# A minibinder helix against a bacterial peptidyl-prolyl cis-trans isomerase

A proline in a glycine-rich loop marked one edge of the site on the target, a bacterial peptidyl-prolyl cis-trans isomerase. Beside the loop lay strands bearing valine and isoleucine side chains, bordered by short helical segments. A 64-residue minibinder was modelled with its helix lying across this surface. All structures and outcomes reported here reflect a computational prediction of the interface, and none was measured at the bench.

Target sequence: MQIAKNSVVSFHYTLTDDNGQVLDSSQGREPLVYLQGVGQIVPGLEKVMEGRQVGDQFKVDVAPEEGYGVHHAELVQEVPREAFQGVEDIQPGMQFQGRGPQGVINVTVTKIENDTVHIDGNHPLAGQTLHFDVEITDVRQASEEELAHGHVHGEGGHDH

Starting binder sequence: GRVIVLKIEVKGVTHEFFYIKKNGKKYFYVSYIKDGKYYEIPLEDFLEFLFWIIQTLQQALYNR

Predicted complex (target, then binder):
Amino acid sequence: MQIAKNSVVSFHYTLTDDNGQVLDSSQGREPLVYLQGVGQIVPGLEKVMEGRQVGDQFKVDVAPEEGYGVHHAELVQEVPREAFQGVEDIQPGMQFQGRGPQGVINVTVTKIENDTVHIDGNHPLAGQTLHFDVEITDVRQASEEELAHGHVHGEGGHDH
Amino acid sequence: GRVIVLKIEVKGVTHEFFYIKKNGKKYFYVSYIKDGKYYEIPLEDFLEFLFWIIQTLQQALYNR
Repeated sequence: MQIAKNSVVSFHYTLTDDNGQVLDSSQGREPLVYLQGVGQIVPGLEKVMEGRQVGDQFKVDVAPEEGYGVHHAELVQEVPREAFQGVEDIQPGMQFQGRGPQGVINVTVTKIENDTVHIDGNHPLAGQTLHFDVEITDVRQASEEELAHGHVHGEGGHDH
Repeated sequence: GRVIVLKIEVKGVTHEFFYIKKNGKKYFYVSYIKDGKYYEIPLEDFLEFLFWIIQTLQQALYNR
């Protein structure tokens, strides 16, 4: 069975950055399971899944535009350290939640210089080329229930 | 008076981010006109003001 719209696909992957550092991996865990055709995985990966079948192994490089987006410098802001009153040990990589016009927003601390904290509203992987190493482990047709909900059930799938 | 920090347009609606300084303290706001009505939302502090700016920029950049 080849992957097509409304296929439920199970696959193993290793995701690395341009320096070869592993950003995420399914190794040692259950395969990731998704519904093809509804944007549950990054667009650049989803489109190369089309037509694949169980046992296929391949590598794909996904540009930022088809991954987690280009990095927008406008989403980086400099904040005086005292604005984080009550946080004693701010470190790069920490995430903070705040209130915005669409509800909760997450920002990431990217840099700390003396009395200034740099916060970034981009996705942590924005601007990165994503290097996927993929192995397809299962392909099946989605059930009527899965199609109605837009989510996979069972084997690694969960309701949000 | 008000000190305008930034204007961000989202789907044809201009959001104006500003503060008013009174007795040495800054009071932060965002304002916009939607469906002919003026809205002015007070924001708690500088950090909330920046989070509001960041998410408004996200809306403008991501074409939401």

Each mutant was made from, and compared with, the best design available at that point, called the parent. Every residue numbered above 64 in what follows belongs to the target, and all others belong to the binder.

## The helix face over the target's strands

The first mutant combined L50W and I54S in the binder helix. Leu50 had rested on the target's Val79, and Ile54 on Gln77, Ile105 and Ile119. The pair was predicted to diminish binding greatly. No reliable placement on the target emerged. Serine probably left a largely nonpolar patch uncovered, and tryptophan may have been too bulky, but the two effects could not be separated.

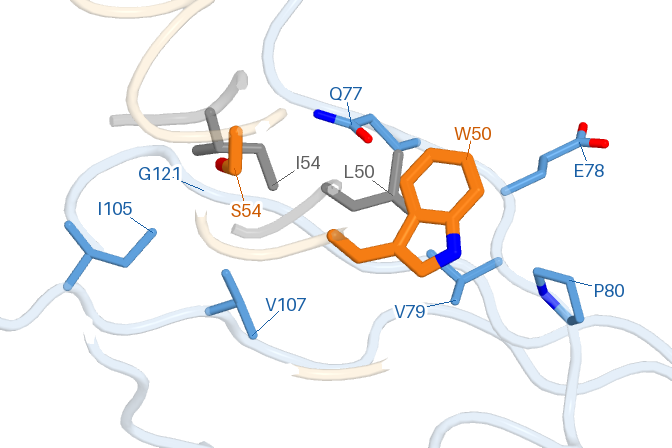
I54S and L50W near Gln77, Val79, Ile105 and Val107, with old side chains in gray, new ones in orange and target residues in blue. The close-ups each come from a single predicted structure, whose polar contacts are dashed; only those that persist from model to model count as bonds in the text.

E48W, W52Y and I54Y were tried together. Glu48 had formed a salt bridge with Arg99, Trp52 had lain against Gly100 and Pro101, and Ile54 had faced the strands. This mutant scored below the parent. Trp48 only grazed Arg99 and Tyr52 found no lasting partner, whereas Tyr54 hydrogen-bonded to the backbone of Leu75 and Ile119. The binder shifted, bringing its Val5 and Leu6 onto the target while Leu47 left Phe84 and Leu50 left Val79. The new hydrogen bonds apparently did not repay the disturbed packing.

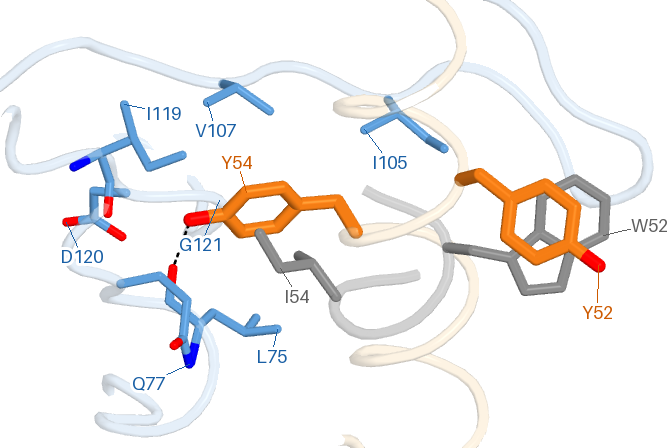
I54Y and W52Y, shown with target residues including Leu75, Val107, Ile119 and Gly121.

Another mutant carried F49M, Q59E and L61I. Phe49 had made no consistent contact, Gln59 had touched Gln102, and Leu61 had met His72 and Leu75. The result was a large predicted loss, and the starting design remained the parent. Because the complex could not be modelled with confidence, the contacts offered no explanation.

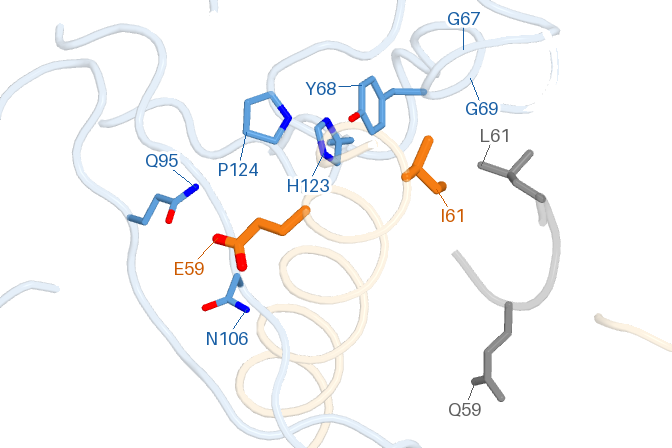
L61I and Q59E, with the mutant laid onto the parent's pose and target residues including Tyr68, Gln95, Asn106 and His123.

L47F was made alone, early in the helix, where leucine had leaned on the target's Phe84. The modelled interaction got stronger, and this mutant became the parent. Phe47 kept the contact with Phe84 and also reached Ala83, although Ile54 drew away from Ile119. The broader aromatic side chain probably covered more of this nonpolar patch on a target helix.

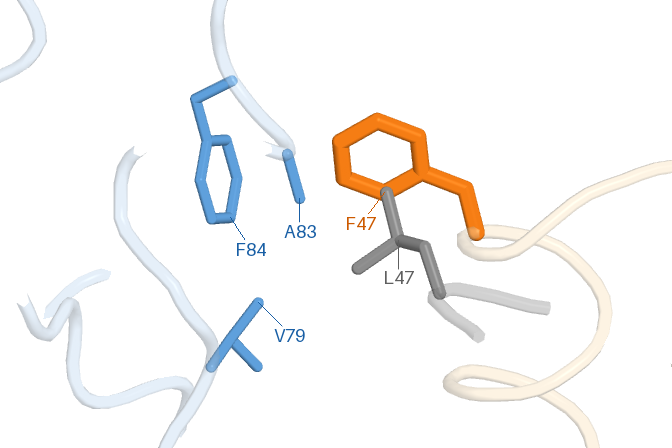
L47F beside the target's Val79, Ala83 and Phe84.

## The proline loop and the Leu75 edge

L50F, W52R and L61I were introduced into the new parent. There, Leu50 had contacted Gln77, Val79 and Ile119, Trp52 had covered Gly100 and Pro101, and Leu61 had sat against His72, Glu74 and Leu75. The mutant underperformed severely in silico, with no dependable binding mode. A flexible, charged arginine would be a poor substitute for a flat indole against proline, though this mutant alone could not assign the cause.

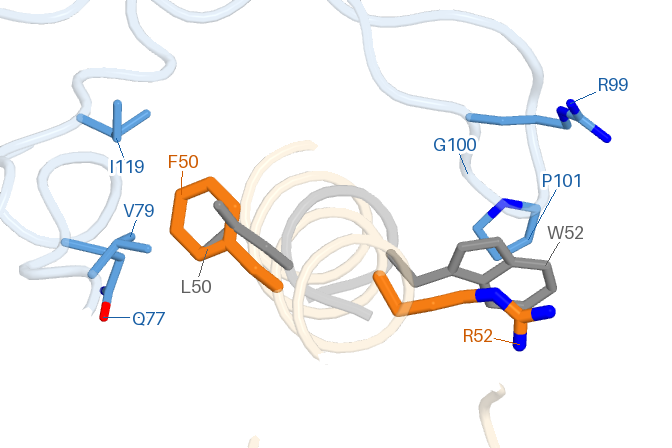
L50F and W52R, shown with the target's Gln77, Val79, Gly100 and Pro101.

F51H was paired with L61K. Phe51 had occupied the middle of the site, among Gln97, Gly98, Ile105 and Val107, while Leu61 had lain at the Leu75 edge. Predicted binding fell sharply, and the binder's position became uncertain. Both edits put polar groups where hydrophobic side chains had packed, so the cost of removing them from water was a plausible cause.

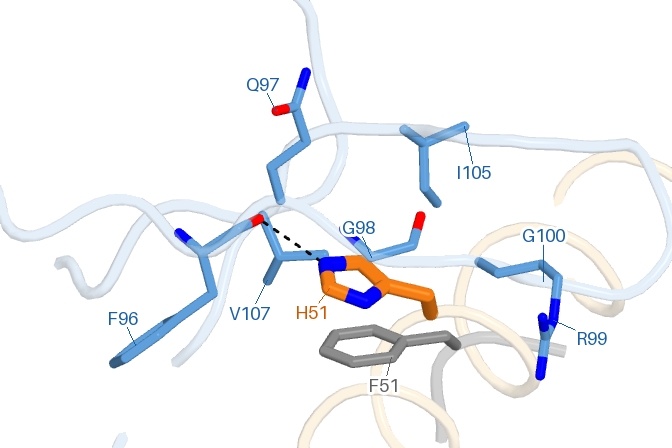
F51H among the target's Phe96, Gln97, Gly98, Ile105 and Val107.

W52Y and L57W altered the tryptophan on Gly100 and Pro101 and a leucine that had only brushed Glu74, Leu75 and Gln77. Together they scored far below the parent. Tyr52 retained Pro101 but not Gly100, Trp57 settled against Glu74, and Ile54 traded Val107 for Ile119. The smaller ring at position 52 may have covered too little of the loop, although the added bulk at 57 could also have contributed.

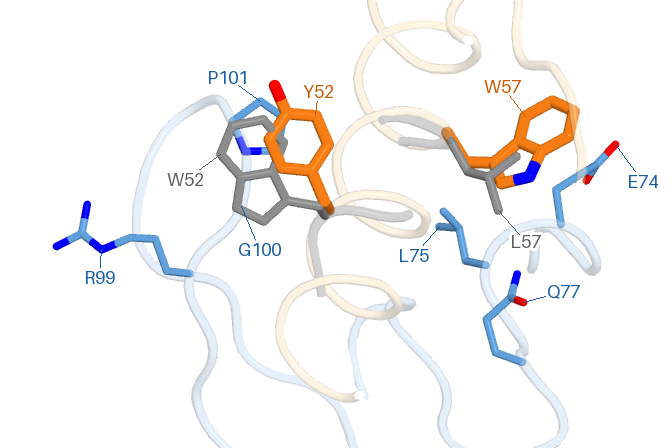
W52Y and L57W, shown with the target's Glu74, Leu75, Gly100 and Pro101.

L50F and L61I were then tried as a pair, replacing the leucine on Gln77, Val79 and Ile119 and the leucine on His72, Glu74 and Leu75. They were predicted to boost binding, and both were carried forward. Phe50 lay over Val79 and Pro80, while Ile61 kept the same partners as leucine. Nearby, Phe46 moved from Val79 to Pro80 and Glu82, and Phe51 reached Phe96. This rearrangement suggested better aromatic packing around Pro80, though neither edit was tested alone. The earlier mutant with both edits differed only by W52R, which tied its large predicted loss to replacing Trp52 with arginine.

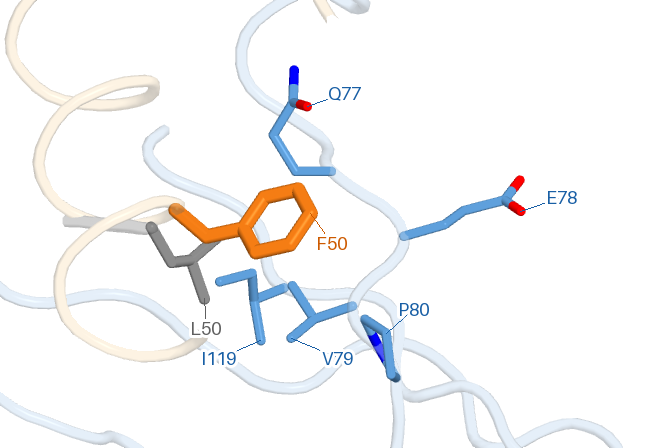
L50F near the target's Gln77, Val79, Pro80 and Ile119.

## The central patch and its flanks

F51E and I61K placed charges at the middle and far end of the interface. Phe51 had contacted Phe96, Gln97, Gly98, Ile105 and Val107, and Ile61 had met His72, Glu74 and Leu75. The modelled interaction became much weaker, and no convincing complex formed. Burying a carboxylate among nonpolar residues was probably costly. However, lysine at 61 had also accompanied F51H, and it may have contributed to both losses.

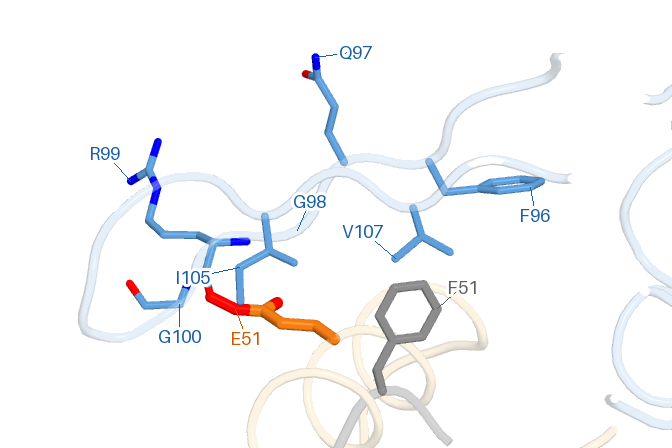
F51E facing the target's Phe96, Gly98, Ile105 and Val107.

F47N and F51L removed the aromatic rings that had rested on Phe84 and the central patch, respectively. A large predicted loss followed. Asn47 made only glancing contact with Phe96, and Leu51 held just Gly98 and Ile105. The binder slid, taking Phe46 and Phe50 off Pro80 and bringing its first strand against the target. Losing the hydrophobic side chain at 47 may have loosened that end of the helix, with leucine at 51 possibly adding to the effect.

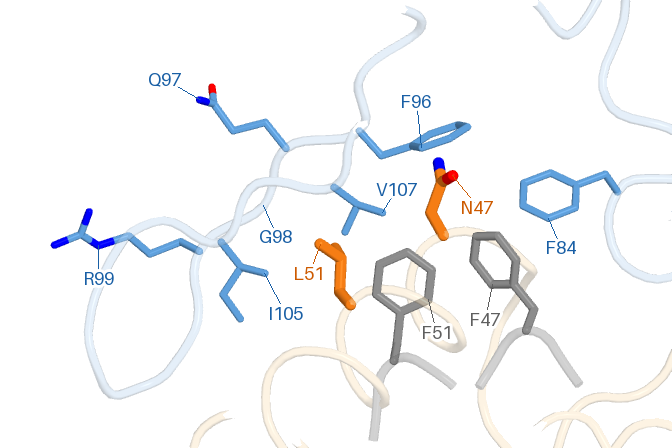
F51L and F47N, shown with the target's Phe84, Phe96, Gly98 and Ile105.

Q55R was combined with L57I. Gln55 had fitted against Gly100, Pro101, Gln102 and Ile105 and hydrogen-bonded to the backbone of Gln102 and Gly103, whereas Leu57 had scarcely reached the target. This mutant fell far short of the parent in silico. Arg55 touched only Ile105, Ile57 met Glu74 and Leu75, and Ile61 lost Glu74. The vanished hydrogen bonds were a likely cause, since the loop backbone seemed to suit a neutral amide better than a long, charged side chain.

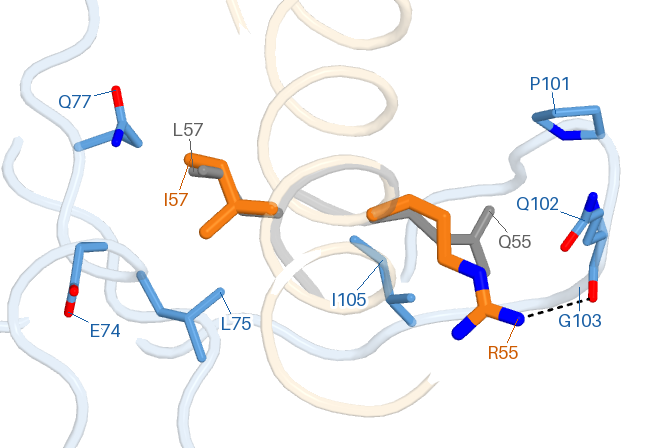
Q55R and L57I, shown with the target's Glu74, Leu75, Gln102, Gly103 and Ile105.

F46W, E48I and I54L came together. Phe46 had covered Pro80, Glu82 and Ala83, Glu48 had by now only skimmed Arg99, and Ile54 had nestled among Gln77, Ile105, Val107 and Ile119. The combination was predicted to diminish binding. Trp46 kept its partners and added a hydrogen bond to Glu82, and Ile48 stayed marginal. Leu54 exchanged Ile105 for Leu75, and Gln55 also lost Ile105. Isoleucine's branching may have fitted this spot better, though the other edits could not be excluded.

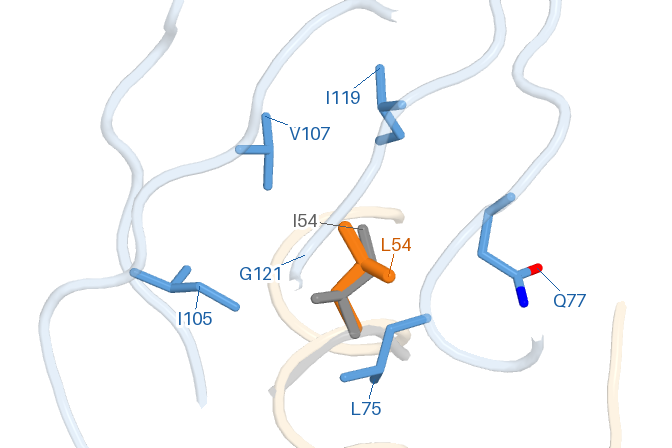
I54L among the target's Leu75, Gln77, Ile105, Val107 and Ile119.

## The binder's strands and the loop-facing side of its helix

Y32F changed a residue in the binder's third strand that had no regular target contact, and W52Y again replaced the indole on Gly100 and Pro101. The mutant scored far below the parent. Phe32 stayed off the interface, Tyr52 touched only Pro101, and Ile53 lost Gln77. An effect of Y32F on the binder's fold remained possible, but every mutant lacking Trp52 had fared worse, suggesting that the loop favored the larger ring system.

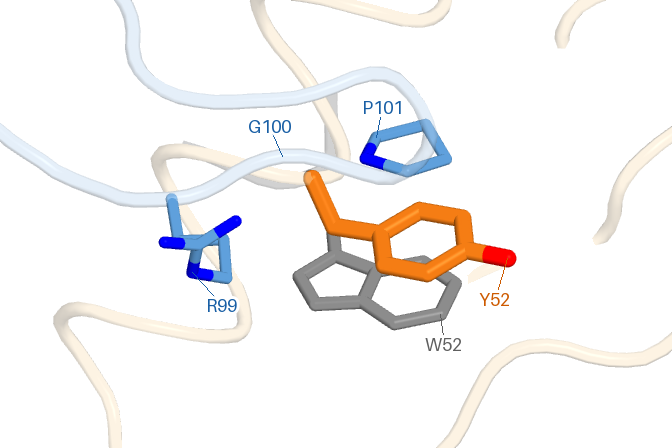
W52Y beside the target's Arg99, Gly100 and Pro101.

K37E, in the binder's fourth strand, and E44D, in a binder loop, replaced residues that had not engaged the target. Predicted binding was essentially unchanged, and the parent was retained. Neither new side chain made a lasting contact, which probably explained why even a charge reversal was tolerated.

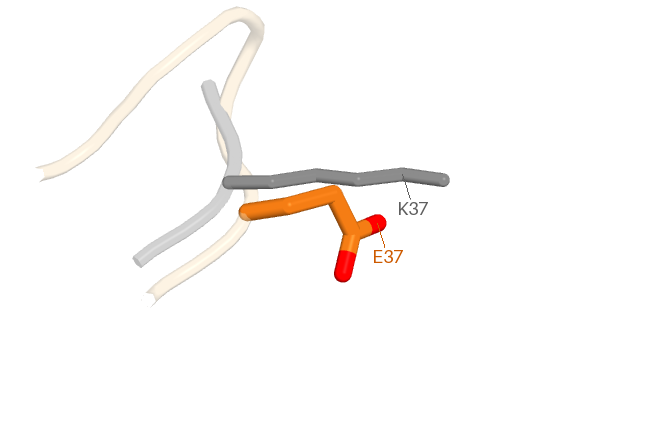
K37E, with no target residue close enough to be drawn.

L6K, F51I and Q55N were made together. Leu6, in the binder's first strand, had lacked a steady partner, Phe51 had filled the central patch, and Gln55 had hydrogen-bonded to the loop backbone. This mutant outperformed the parent in silico and replaced it. Lys6 just reached Gln77. Ile51 contacted Gly98, Arg99, Ile105 and Val107, and Asn55 preserved the loop packing and the hydrogen bond to Gln102, though not that to Gly103. Phe47 gained Gln97 and Gly98, and Tyr62 gained Leu75. Smaller side chains of similar character may have let the helix settle closer, but no single edit could be credited.

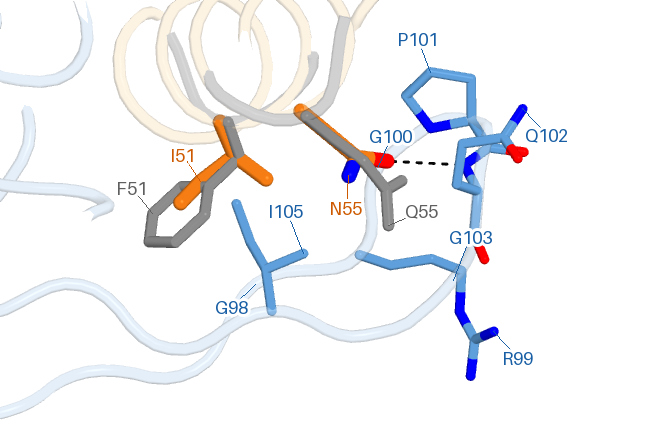
F51I and Q55N along the target's Gly98 to Gly103 segment and Ile105.

Q59I replaced a helix glutamine that had rested against Gln102. The mutant scored about level with the parent and was not carried forward. Ile59 still touched Gln102, Asn55 lost its packing there, and the binder's Lys26 formed a salt bridge with Glu82. Either these changes offset one another or each mattered little.

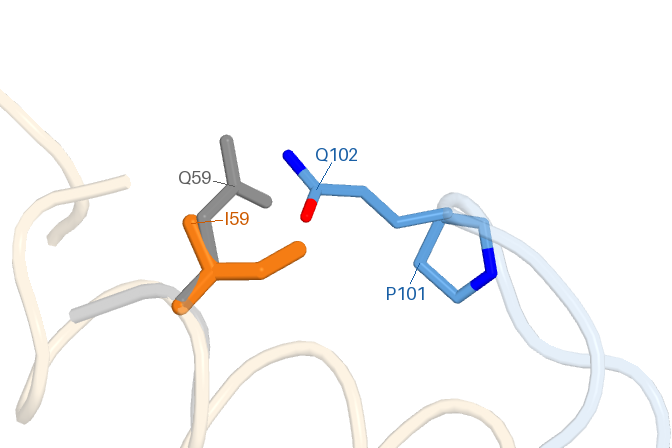
Q59I next to the target's Pro101 and Gln102.

## The interface as a whole

The best design carried L6K, L47F, L50F, F51I, Q55N and L61I. It scored far above the starting design, and its interface was predicted with confidence.

Final binder sequence: GRVIVKKIEVKGVTHEFFYIKKNGKKYFYVSYIKDGKYYEIPLEDFFEFFIWIINTLQQAIYNR

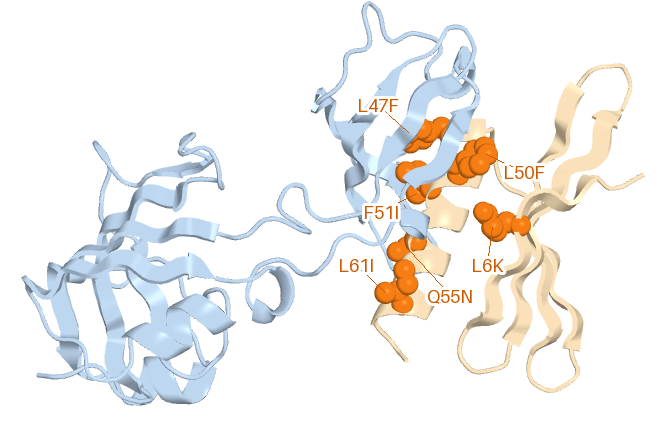
The whole final complex, with the target in pale blue, the binder in pale orange and the side chains that differ from the start as orange spheres.

The predictions favored a helix with an aromatic first portion and a branched aliphatic middle. Phe46, Phe47 and Phe50 covered the target surface from Val79 to Phe84, with the clearest evidence for phenylalanine at 47. Ile51 and Ile54 fitted over Ile105 and Val107. At the proline loop, the preferred residues were tryptophan at 52, which spanned Gly100 and Pro101 and hydrogen-bonded to the Arg99 backbone, and a neutral amide at 55 that reached the Gln102 backbone. At the far end, Gln58 hydrogen-bonded to the Gly121 backbone, while Ile61 and Tyr62 covered His72 and Leu75.

The edits tried at 37, 44 and 59 made little predicted difference. The computed results argued most clearly against replacing Trp52. With less certainty, because these edits came in combination, they also disfavored polar or charged residues at 47, 51 and 61, arginine at 55, and serine, tyrosine or leucine in place of Ile54.